Interviewer: Our starting design is a nanobody against a carrier domain-containing protein from Paenibacillus.

The target sequence is: MNKFELVQSIISKIMNVPVEKVTLESVKSDFEHWDSLNQLNLVMELEAIFNVSIPIDEIANIDSVESILHILNSIHN

The starting nanobody is: QLQLVESGGGLVQAGGSMRLSCAASRNIVNSLMGWHRQAPGKQRELVAKIFGSITNYADSVKGRFTISRDNTKNTVYLQMNSLKVEDTAVYYCAALDYSDLEVYWGQGTQVTVSS

A model of the two together, with the target as the first chain:
């Protein structure tokens, strides 16, 4: 799976939506269950799957699929 | 609204140990707490973070540094062992309040590791 497909699966699981509802254009406000607690759960899952450590200020800035991919690409070329 | 005050920095010889403390002005039970550092001429980088009992470390410090918290004192610690010259940096305490995702920073404390 590529990075997008992994991110897509993780968001689908945590936000409890069908995987096809998660697109490259998806933003936090598109998902009813994307609250602050689920953002932290999302980060922990991303860190486990991608084996990365996301800086605390970058966690606060996550607001979209695009922002997640930018963070992962900056850590994980 | 949340104040963080670091202490414990200073000069230490390579191979030595040092413990940093970060005192928070209010309850940190529901906060993601951590340490970042910025060496001269480098970007600030994550060192370690803790949420509840879950910890996460940068690869460069794994096995040498331990983050911990004492919720009764609203304090987070960074135990640094086997220090190297490349650990020289200003170390910053950070808190992410999980209720609103606001980030708070301490003033920083200098750690200098001499060879």
């Amino acid at each position: 799976m590529n990075k997008f497909e992994l991110v897509q699966s993780i968001i689908s699981k945590i936000m409890n939506v069908p995987v096809e509802k998660v697109t490259l254009e998806s933003v936090k406000s598109d998902f009813e269950h994307w609250d602050s607690l689920n953002q932290l759960n999302l980060v922990m899952e991303l860190e486990a799957i991608f084996n990365v450590s996301i800086p605390i200020d970058e966690i606060a800035n996550i607001d979209s699929v695009e922002s997640i991919l930018h963070i992962l690409n900056s850590i994980h070329n | 609204q949340l104040q963080l005050v670091e202490s414990g920095g200073g000069l230490v010889q390579a191979g030595g140990s040092m413990r940093l403390s970060c005192a928070a002005s209010r309850n940190i039970v529901n906060s993601l707490m951590g340490w970042h550092r910025q060496a001269p001429g480098k970007q600030r980088e994550l060192v370690a973070k803790i949420f509840g009992s879950i910890t996460n470390y940068a690869d460069s410090v794994k096995g040498r540094f331990t983050i911990s918290r004492d919720n009764t004192k609203n304090t987070v610690y960074l135990q640094m062992n086997s220090l190297k010259v490349e650990d020289t940096a200003v170390y910053y305490c950070a808190a992410l309040d999980y209720s609103d995702l606001e980030v708070y920073w301490g003033q920083g404390t200098q750690v200098t590791v001499s060879s």

How does it sit on the target?

Designer: All structures and binding outcomes here are computed predictions, not measurements. Numbering runs sequentially along each chain, with no antibody scheme.

The nanobody gathers around target I56, which is contacted by binder L32 in CDR1, H36 in the framework, K49 in CDR2, and A94 and L96 in CDR3. Salt bridges join binder K49 to target E47 and binder R44 to target D57. Binder N56 and Y57 hydrogen bond to target S53, while CDR3 lies against the helical stretch carrying target S36, L37, Q39 and L40.

Interviewer: If we swap in M33L, does the binder hold onto the target any differently?

Designer: Not really; the predicted hold is about the same, so M33 stays. Methionine and leucine are both hydrophobic, and at this CDR1 position either one only grazes target I56.

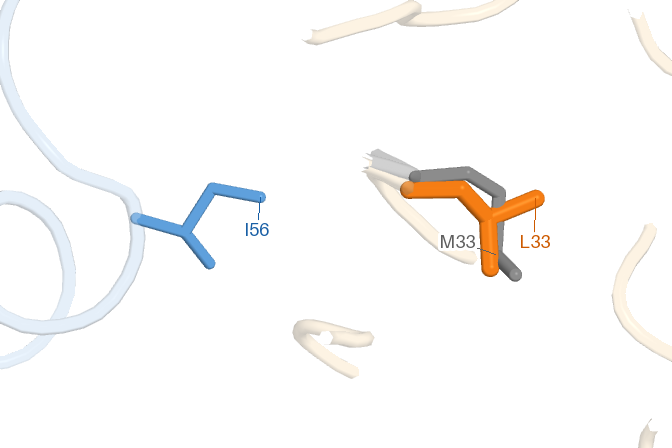
Binder substitution M33L is shown near target I56, with the old side chain in gray, the new one in orange and target residues in blue. Each close-up shows one of several predicted models, with close polar atoms joined by dashes; the description keeps to bonds found in a majority of the models.

Interviewer: Does T55P confer improved recognition of the target?

Designer: Yes, predicted recognition improves, and T55P is carried forward. Neither residue at this CDR2 position keeps a contact with the target, though elsewhere binder S99 gains a backbone hydrogen bond to target S36. Proline restricts the backbone and may favor a useful loop shape, but that is an inference.

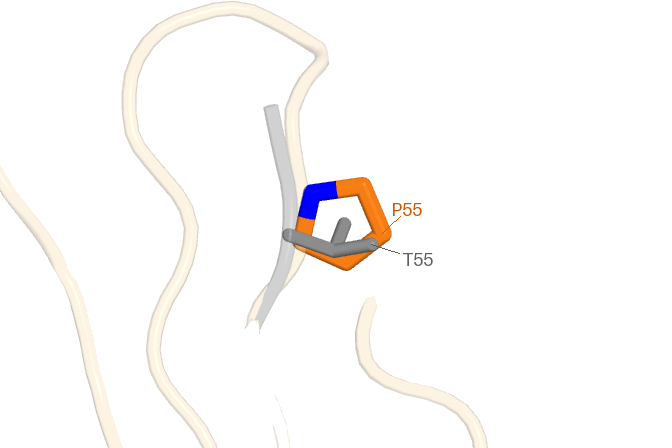
Binder substitution T55P is shown, with no target residue close enough to draw.

Interviewer: In terms of binding, is S31F an improvement or a regression over the best design so far?

Designer: A predicted improvement, so it is kept too. A small polar side chain in CDR1 becomes a large aromatic one, yet neither has a lasting contact with the target. The contacts don't explain this gain.

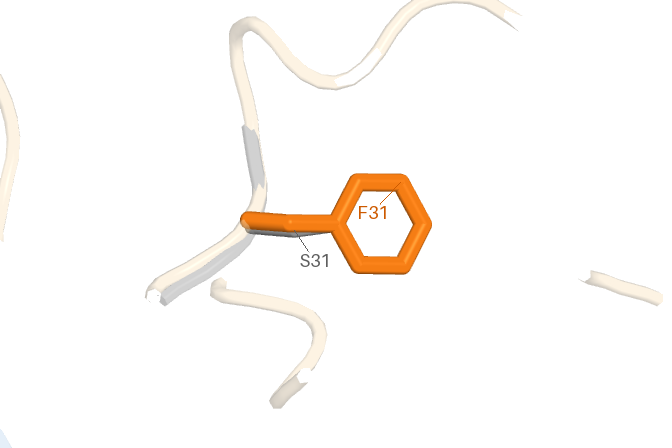
Binder substitution S31F is shown, with no target residue near enough to appear.

Interviewer: With F51L and Y98V together, does the hold change?

Designer: Yes, the binder is predicted to hold on better, and both join the best design so far. In CDR2, F51 rests against target L40 and M44, whereas leucine only brushes M44. In CDR3, valine keeps the tyrosine's contact with target L40, although binder L101 loses its own contact there. Smaller side chains may fit this helical face more easily, but neither substitution can be credited alone.

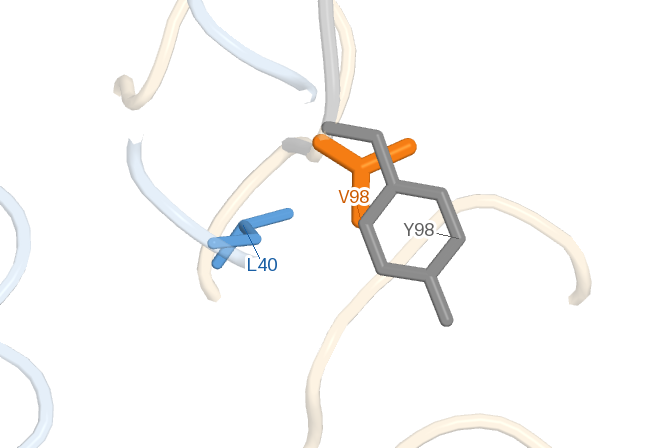
Binder substitution Y98V is shown beside target L40.

Interviewer: Does N56Y improve recognition?

Designer: No, predicted recognition becomes far worse. Binder N56, in CDR2, lies against target S53 and hydrogen bonds to it. Tyrosine loses that bond and only skims target M44, E47 and S53, while binder K49 loses contact with target I59. The ring probably cannot place a polar group where the short amide does.

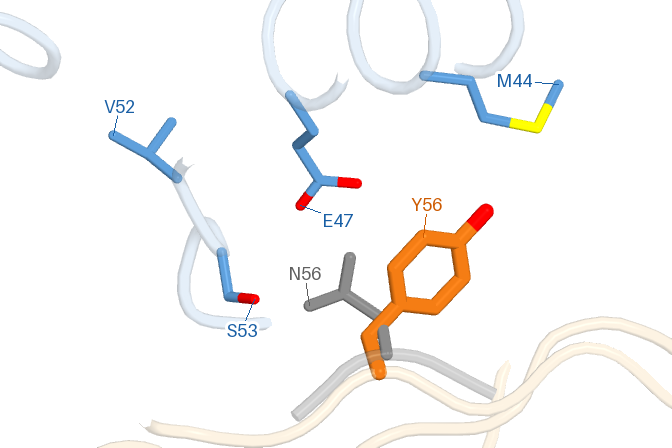
Binder substitution N56Y is shown with target M44, E47, V52 and S53.

Interviewer: Is L96V a step forward or back for binding?

Designer: A large step back in the predictions. From CDR3, L96 reaches target I56, I59 and A60, but the shorter valine reaches only I56. Neighboring contacts rearrange: binder V98 picks up target L37, for example, while binder K49 loses target I59. The gains apparently don't make up for covering less of this hydrophobic patch.

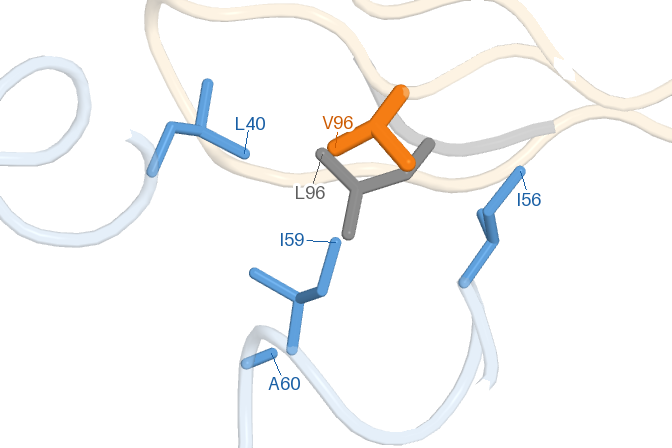
Binder substitution L96V is shown with target L40, I56, I59 and A60.

Interviewer: If we put in L96G, does the binder hold on any differently?

Designer: Yes, its predicted hold is far weaker. With no side chain, glycine gives up target I59 and A60 and scarcely meets I56. Binder A94 also loses target I56. Binder V103 comes into contact with that residue, and binder L101 with target L40, but neither seems to replace the leucine.

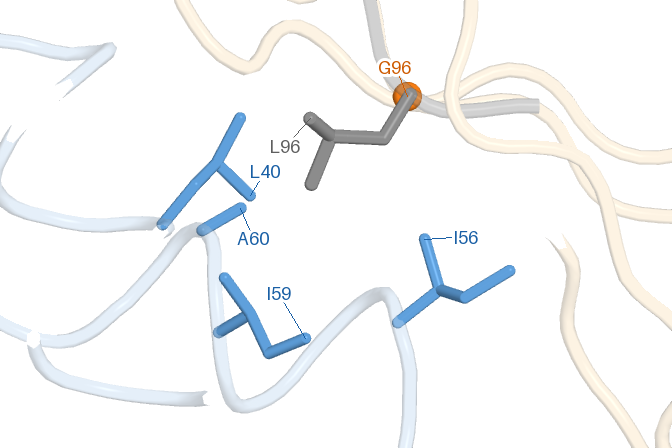
Binder substitution L96G is shown with target L40, I56, I59 and A60.

Interviewer: Do L32W and K49Y together give better recognition?

Designer: No, computed recognition worsens greatly. In the best design so far, binder L32 sits against target I56. Binder K49 pairs with target E47, hydrogen bonds to the backbone of target I54, and lies along target I56 and I59. The variant has no reliable predicted placement, so its contacts are unknown. Crowding by two large rings and loss of the charge are both plausible causes.

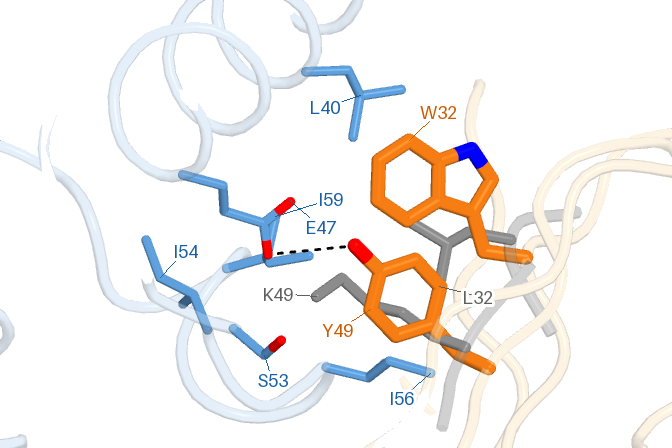
Binder substitutions K49Y and L32W are shown with target L40, E47, S53, I54, I56 and I59.

Interviewer: Is K49I with V98Y an improvement or a regression?

Designer: A large predicted regression, again with no dependable binding arrangement. Isoleucine cannot supply lysine's salt bridge to target E47 or its hydrogen bond to target I54. Tyrosine at binder position 98 contacts target L40 in earlier designs, so I suspect the lysine's removal, though this round doesn't isolate it.

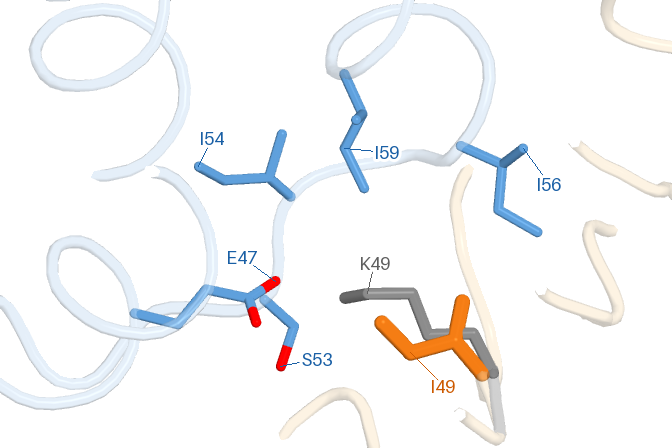
Binder substitution K49I is shown with the variant laid onto the earlier design's pose, near target E47, S53, I54, I56 and I59.

Interviewer: Does swapping in L32V alter the hold?

Designer: Yes, the binder is predicted to lose some hold. Valine still meets target I56, as leucine does, but binder L96 loses its contacts with target I56 and A60. The longer CDR1 side chain may help seat CDR3 against the target.

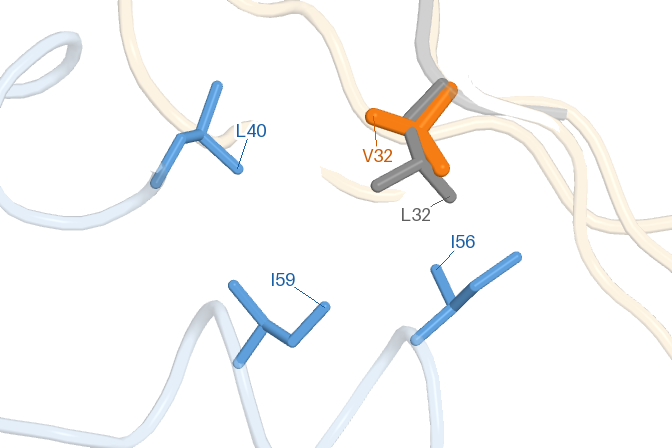
Binder substitution L32V is shown with target L40, I56 and I59.

Interviewer: Does pairing N56I with V98Y improve recognition?

Designer: No, modelled recognition worsens. Isoleucine's side chain cannot make the asparagine's hydrogen bond to target S53, and it only grazes target S53 and E47. Tyrosine keeps the valine's contact with target L40, and binder L101 gains one there, but binder K49 loses target I59 and binder L96 loses target I56. The missing bond may matter, though the two substitutions can't be separated.

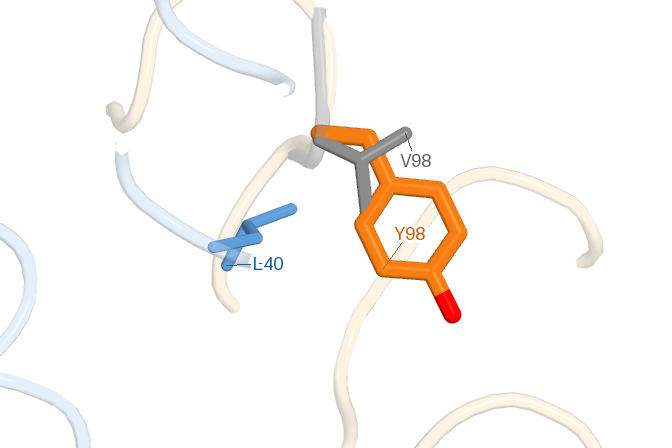
Binder substitution V98Y is shown beside target L40.

Interviewer: For binding, is S99Q better or worse than the best design so far?

Designer: Neither; it is predicted to perform on par, and S99 stays. Both residues hydrogen bond to target S36 through the CDR3 backbone, which probably explains why the longer side chain makes little difference.

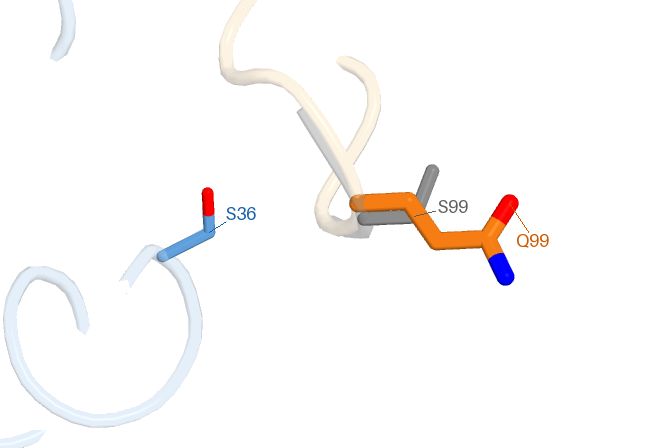
Binder substitution S99Q is shown beside target S36.

Interviewer: If we swap in A94I and V98N, is the hold any different?

Designer: Yes, it is expected to be much weaker. Beforehand, binder A94 touches target I56 and binder V98 touches target L40; afterwards, the binder can't be placed with confidence. Isoleucine may crowd a space suited to alanine, and polar asparagine may be a poor partner for the target's leucine. Either or both could be responsible.

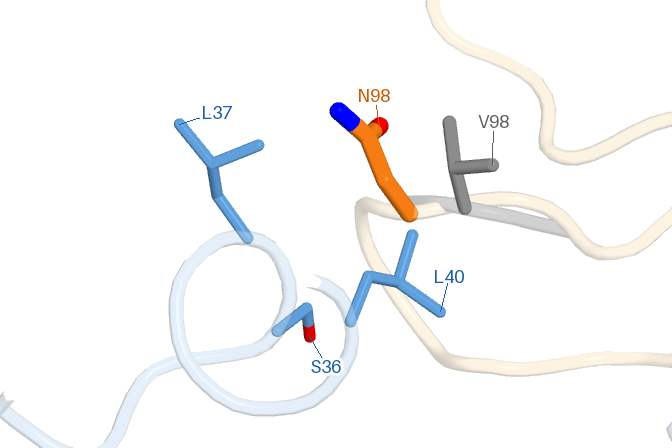
Binder substitution V98N is shown with target S36, L37 and L40.

Interviewer: Does L96V combined with V103W confer better recognition?

Designer: No, predicted recognition falls sharply. In CDR3, V103 only brushes target I56, D57 and A60, and tryptophan makes fuller contact with the latter two. But valine at binder position 96 again gives up target I59 and A60, and binder K49 loses target I59. L96V also does far worse alone, and the tryptophan fails to rescue it.

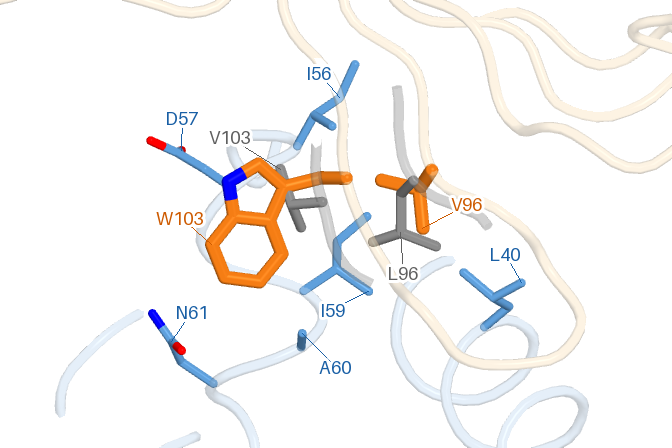
Binder substitutions L96V and V103W are shown with target L40, I56, D57, I59, A60 and N61.

Interviewer: Is L96Y an improvement or a regression?

Designer: A large regression in computed binding. Tyrosine retains target I59 and A60 but loses target I56. Further along CDR3, S99 loses its bond to target S36, and binder L101 comes away from target S36 and Q39. Since smaller and larger replacements both fare badly, leucine's particular shape seems to matter.

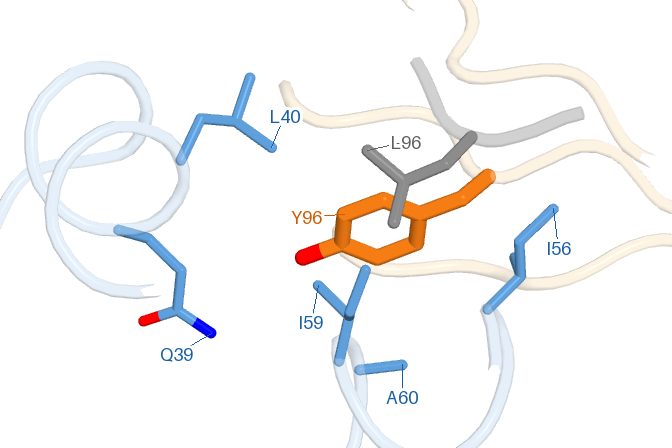
Binder substitution L96Y is shown with target Q39, L40, I56, I59 and A60.

Interviewer: With K49N and L96V, does the binder hold on differently?

Designer: Yes, the predicted hold is far poorer. Asparagine hydrogen bonds to target E47 but lacks the lysine's salt bridge and its contacts with target I54, I56 and I59. Valine meets target L40 and I56, leaving I59 and A60. The whole binder shifts: its L32 moves from target I56 to L40, its H36 loses the bond to target I56's backbone, and its R44 parts from target D57. Because L96V is already damaging alone, the share due to K49N is unclear.

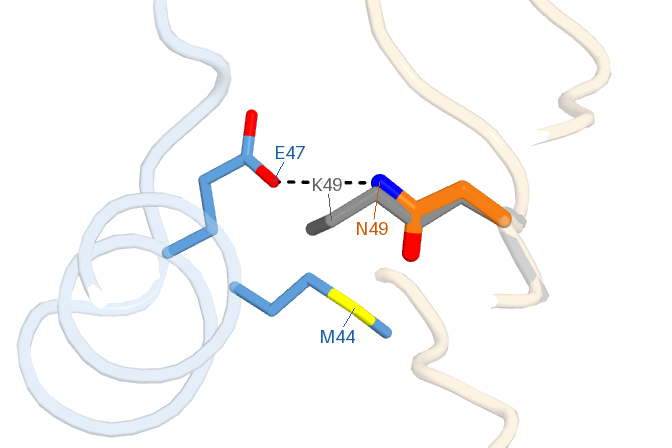
Binder substitution K49N is shown with the old binder laid onto the new pose, near target M44 and E47.

Interviewer: Does N56D improve recognition of the target?

Designer: No, recognition is predicted to be far worse, and no trustworthy pose emerges. Aspartate is about the size of asparagine, but it is negatively charged and lacks the amide's hydrogen bond donor. It may disrupt the bond to target S53 or be repelled by nearby target E47, though both ideas are inferences.

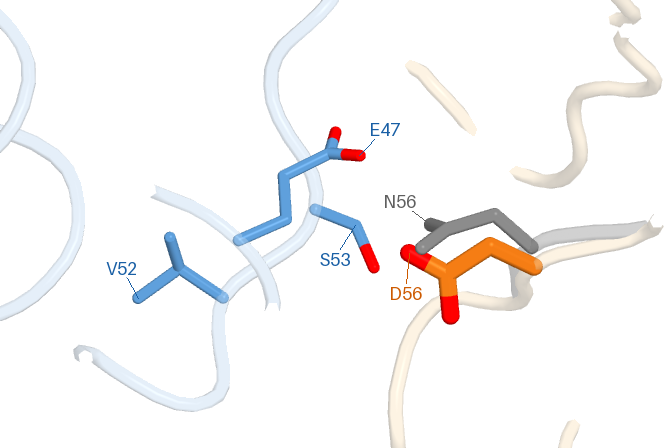
Binder substitution N56D is shown with the variant laid onto the earlier design's pose, near target E47, V52 and S53.

Interviewer: Is V98I a gain or a loss for binding?

Designer: Neither; predicted binding is on par, so V98 stays. Both branched hydrophobic side chains rest against target L40. Binder N56 gains a hydrogen bond to target E47, without a clear benefit.

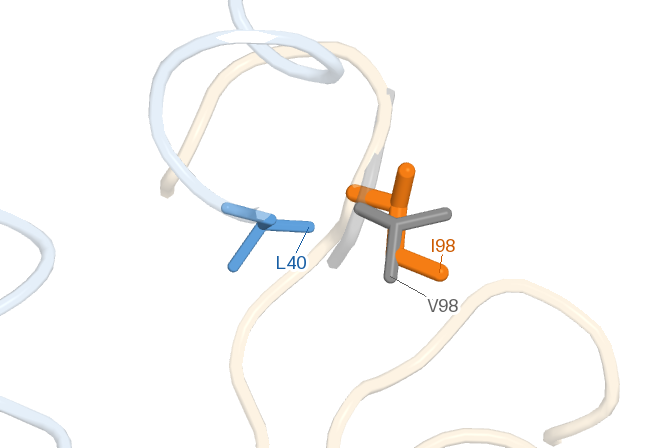
Binder substitution V98I is shown beside target L40.

Interviewer: If we swap in D100T, does the hold change?

Designer: Not really; the modelled hold is much as before, and D100 stays. This CDR3 aspartate only skims target S36, and threonine makes no consistent contact. Binder V98 gains a backbone hydrogen bond to target S36, but the side chain at binder position 100 seems peripheral.

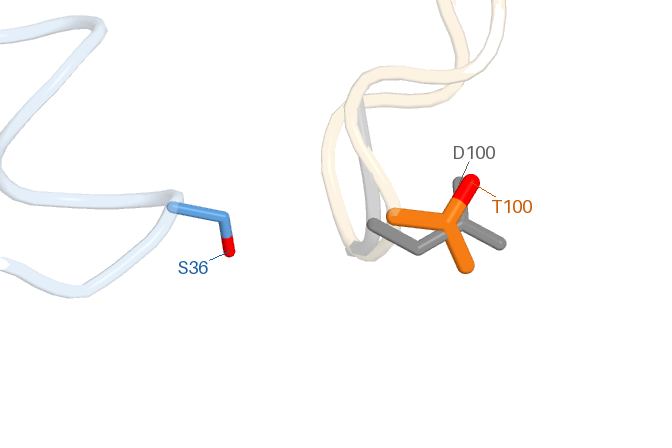
Binder substitution D100T is shown near target S36.

Interviewer: Which design comes out best overall?

Designer: The one carrying S31F, F51L, T55P and Y98V. It is predicted to bind far better than the starting design, and its interface is modelled with confidence.

Its sequence is: QLQLVESGGGLVQAGGSMRLSCAASRNIVNFLMGWHRQAPGKQRELVAKILGSIPNYADSVKGRFTISRDNTKNTVYLQMNSLKVEDTAVYYCAALDVSDLEVYWGQGTQVTVSS

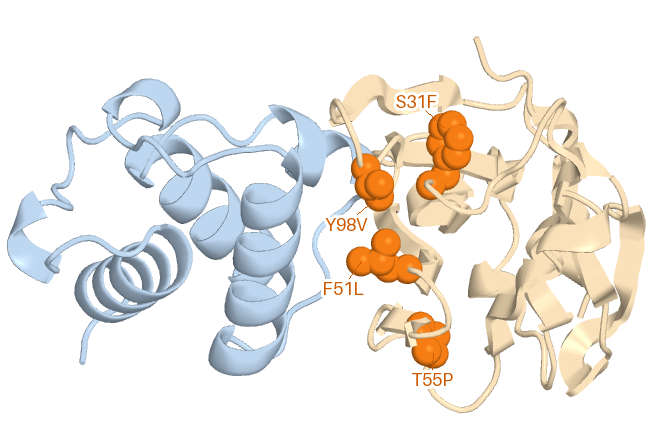
The whole final complex is shown with the target in pale blue, the binder in pale orange and the side chains that differ from the start as orange spheres.

Interviewer: So what does this target want from a binder?

Designer: The predictions favor closely fitted hydrophobic side chains around target I56, I59 and A60. Leucine at binder position 96 spans that patch, with binder L32 and the small A94 alongside. The framework takes part too: binder H36 bonds to target I56's backbone, binder L46 covers target S53 and P55, and binder R44 and W105 engage target D57, though none of these is varied here.

Beside the patch, they favor specific polar partners: lysine at binder position 49 for target E47 and the backbone of target I54, and neutral asparagine at binder position 56 for target S53. The case for lysine is less direct, since it is only ever replaced alongside another substitution. Against target L40, valine or isoleucine serves at binder position 98, in designs that also carry L51. Binder F31 and P55 are favored without steady target contact, while binder positions 99 and 100 tolerate the polar replacements tried.

The predictions argue against shrinking binder L32 or L96, putting tyrosine at binder position 96, or trading binder N56 for an aromatic or acidic side chain. They also disfavor the combinations that remove binder K49, make binder position 56 hydrophobic, or add bulk at binder positions 32 and 94, next to target I56.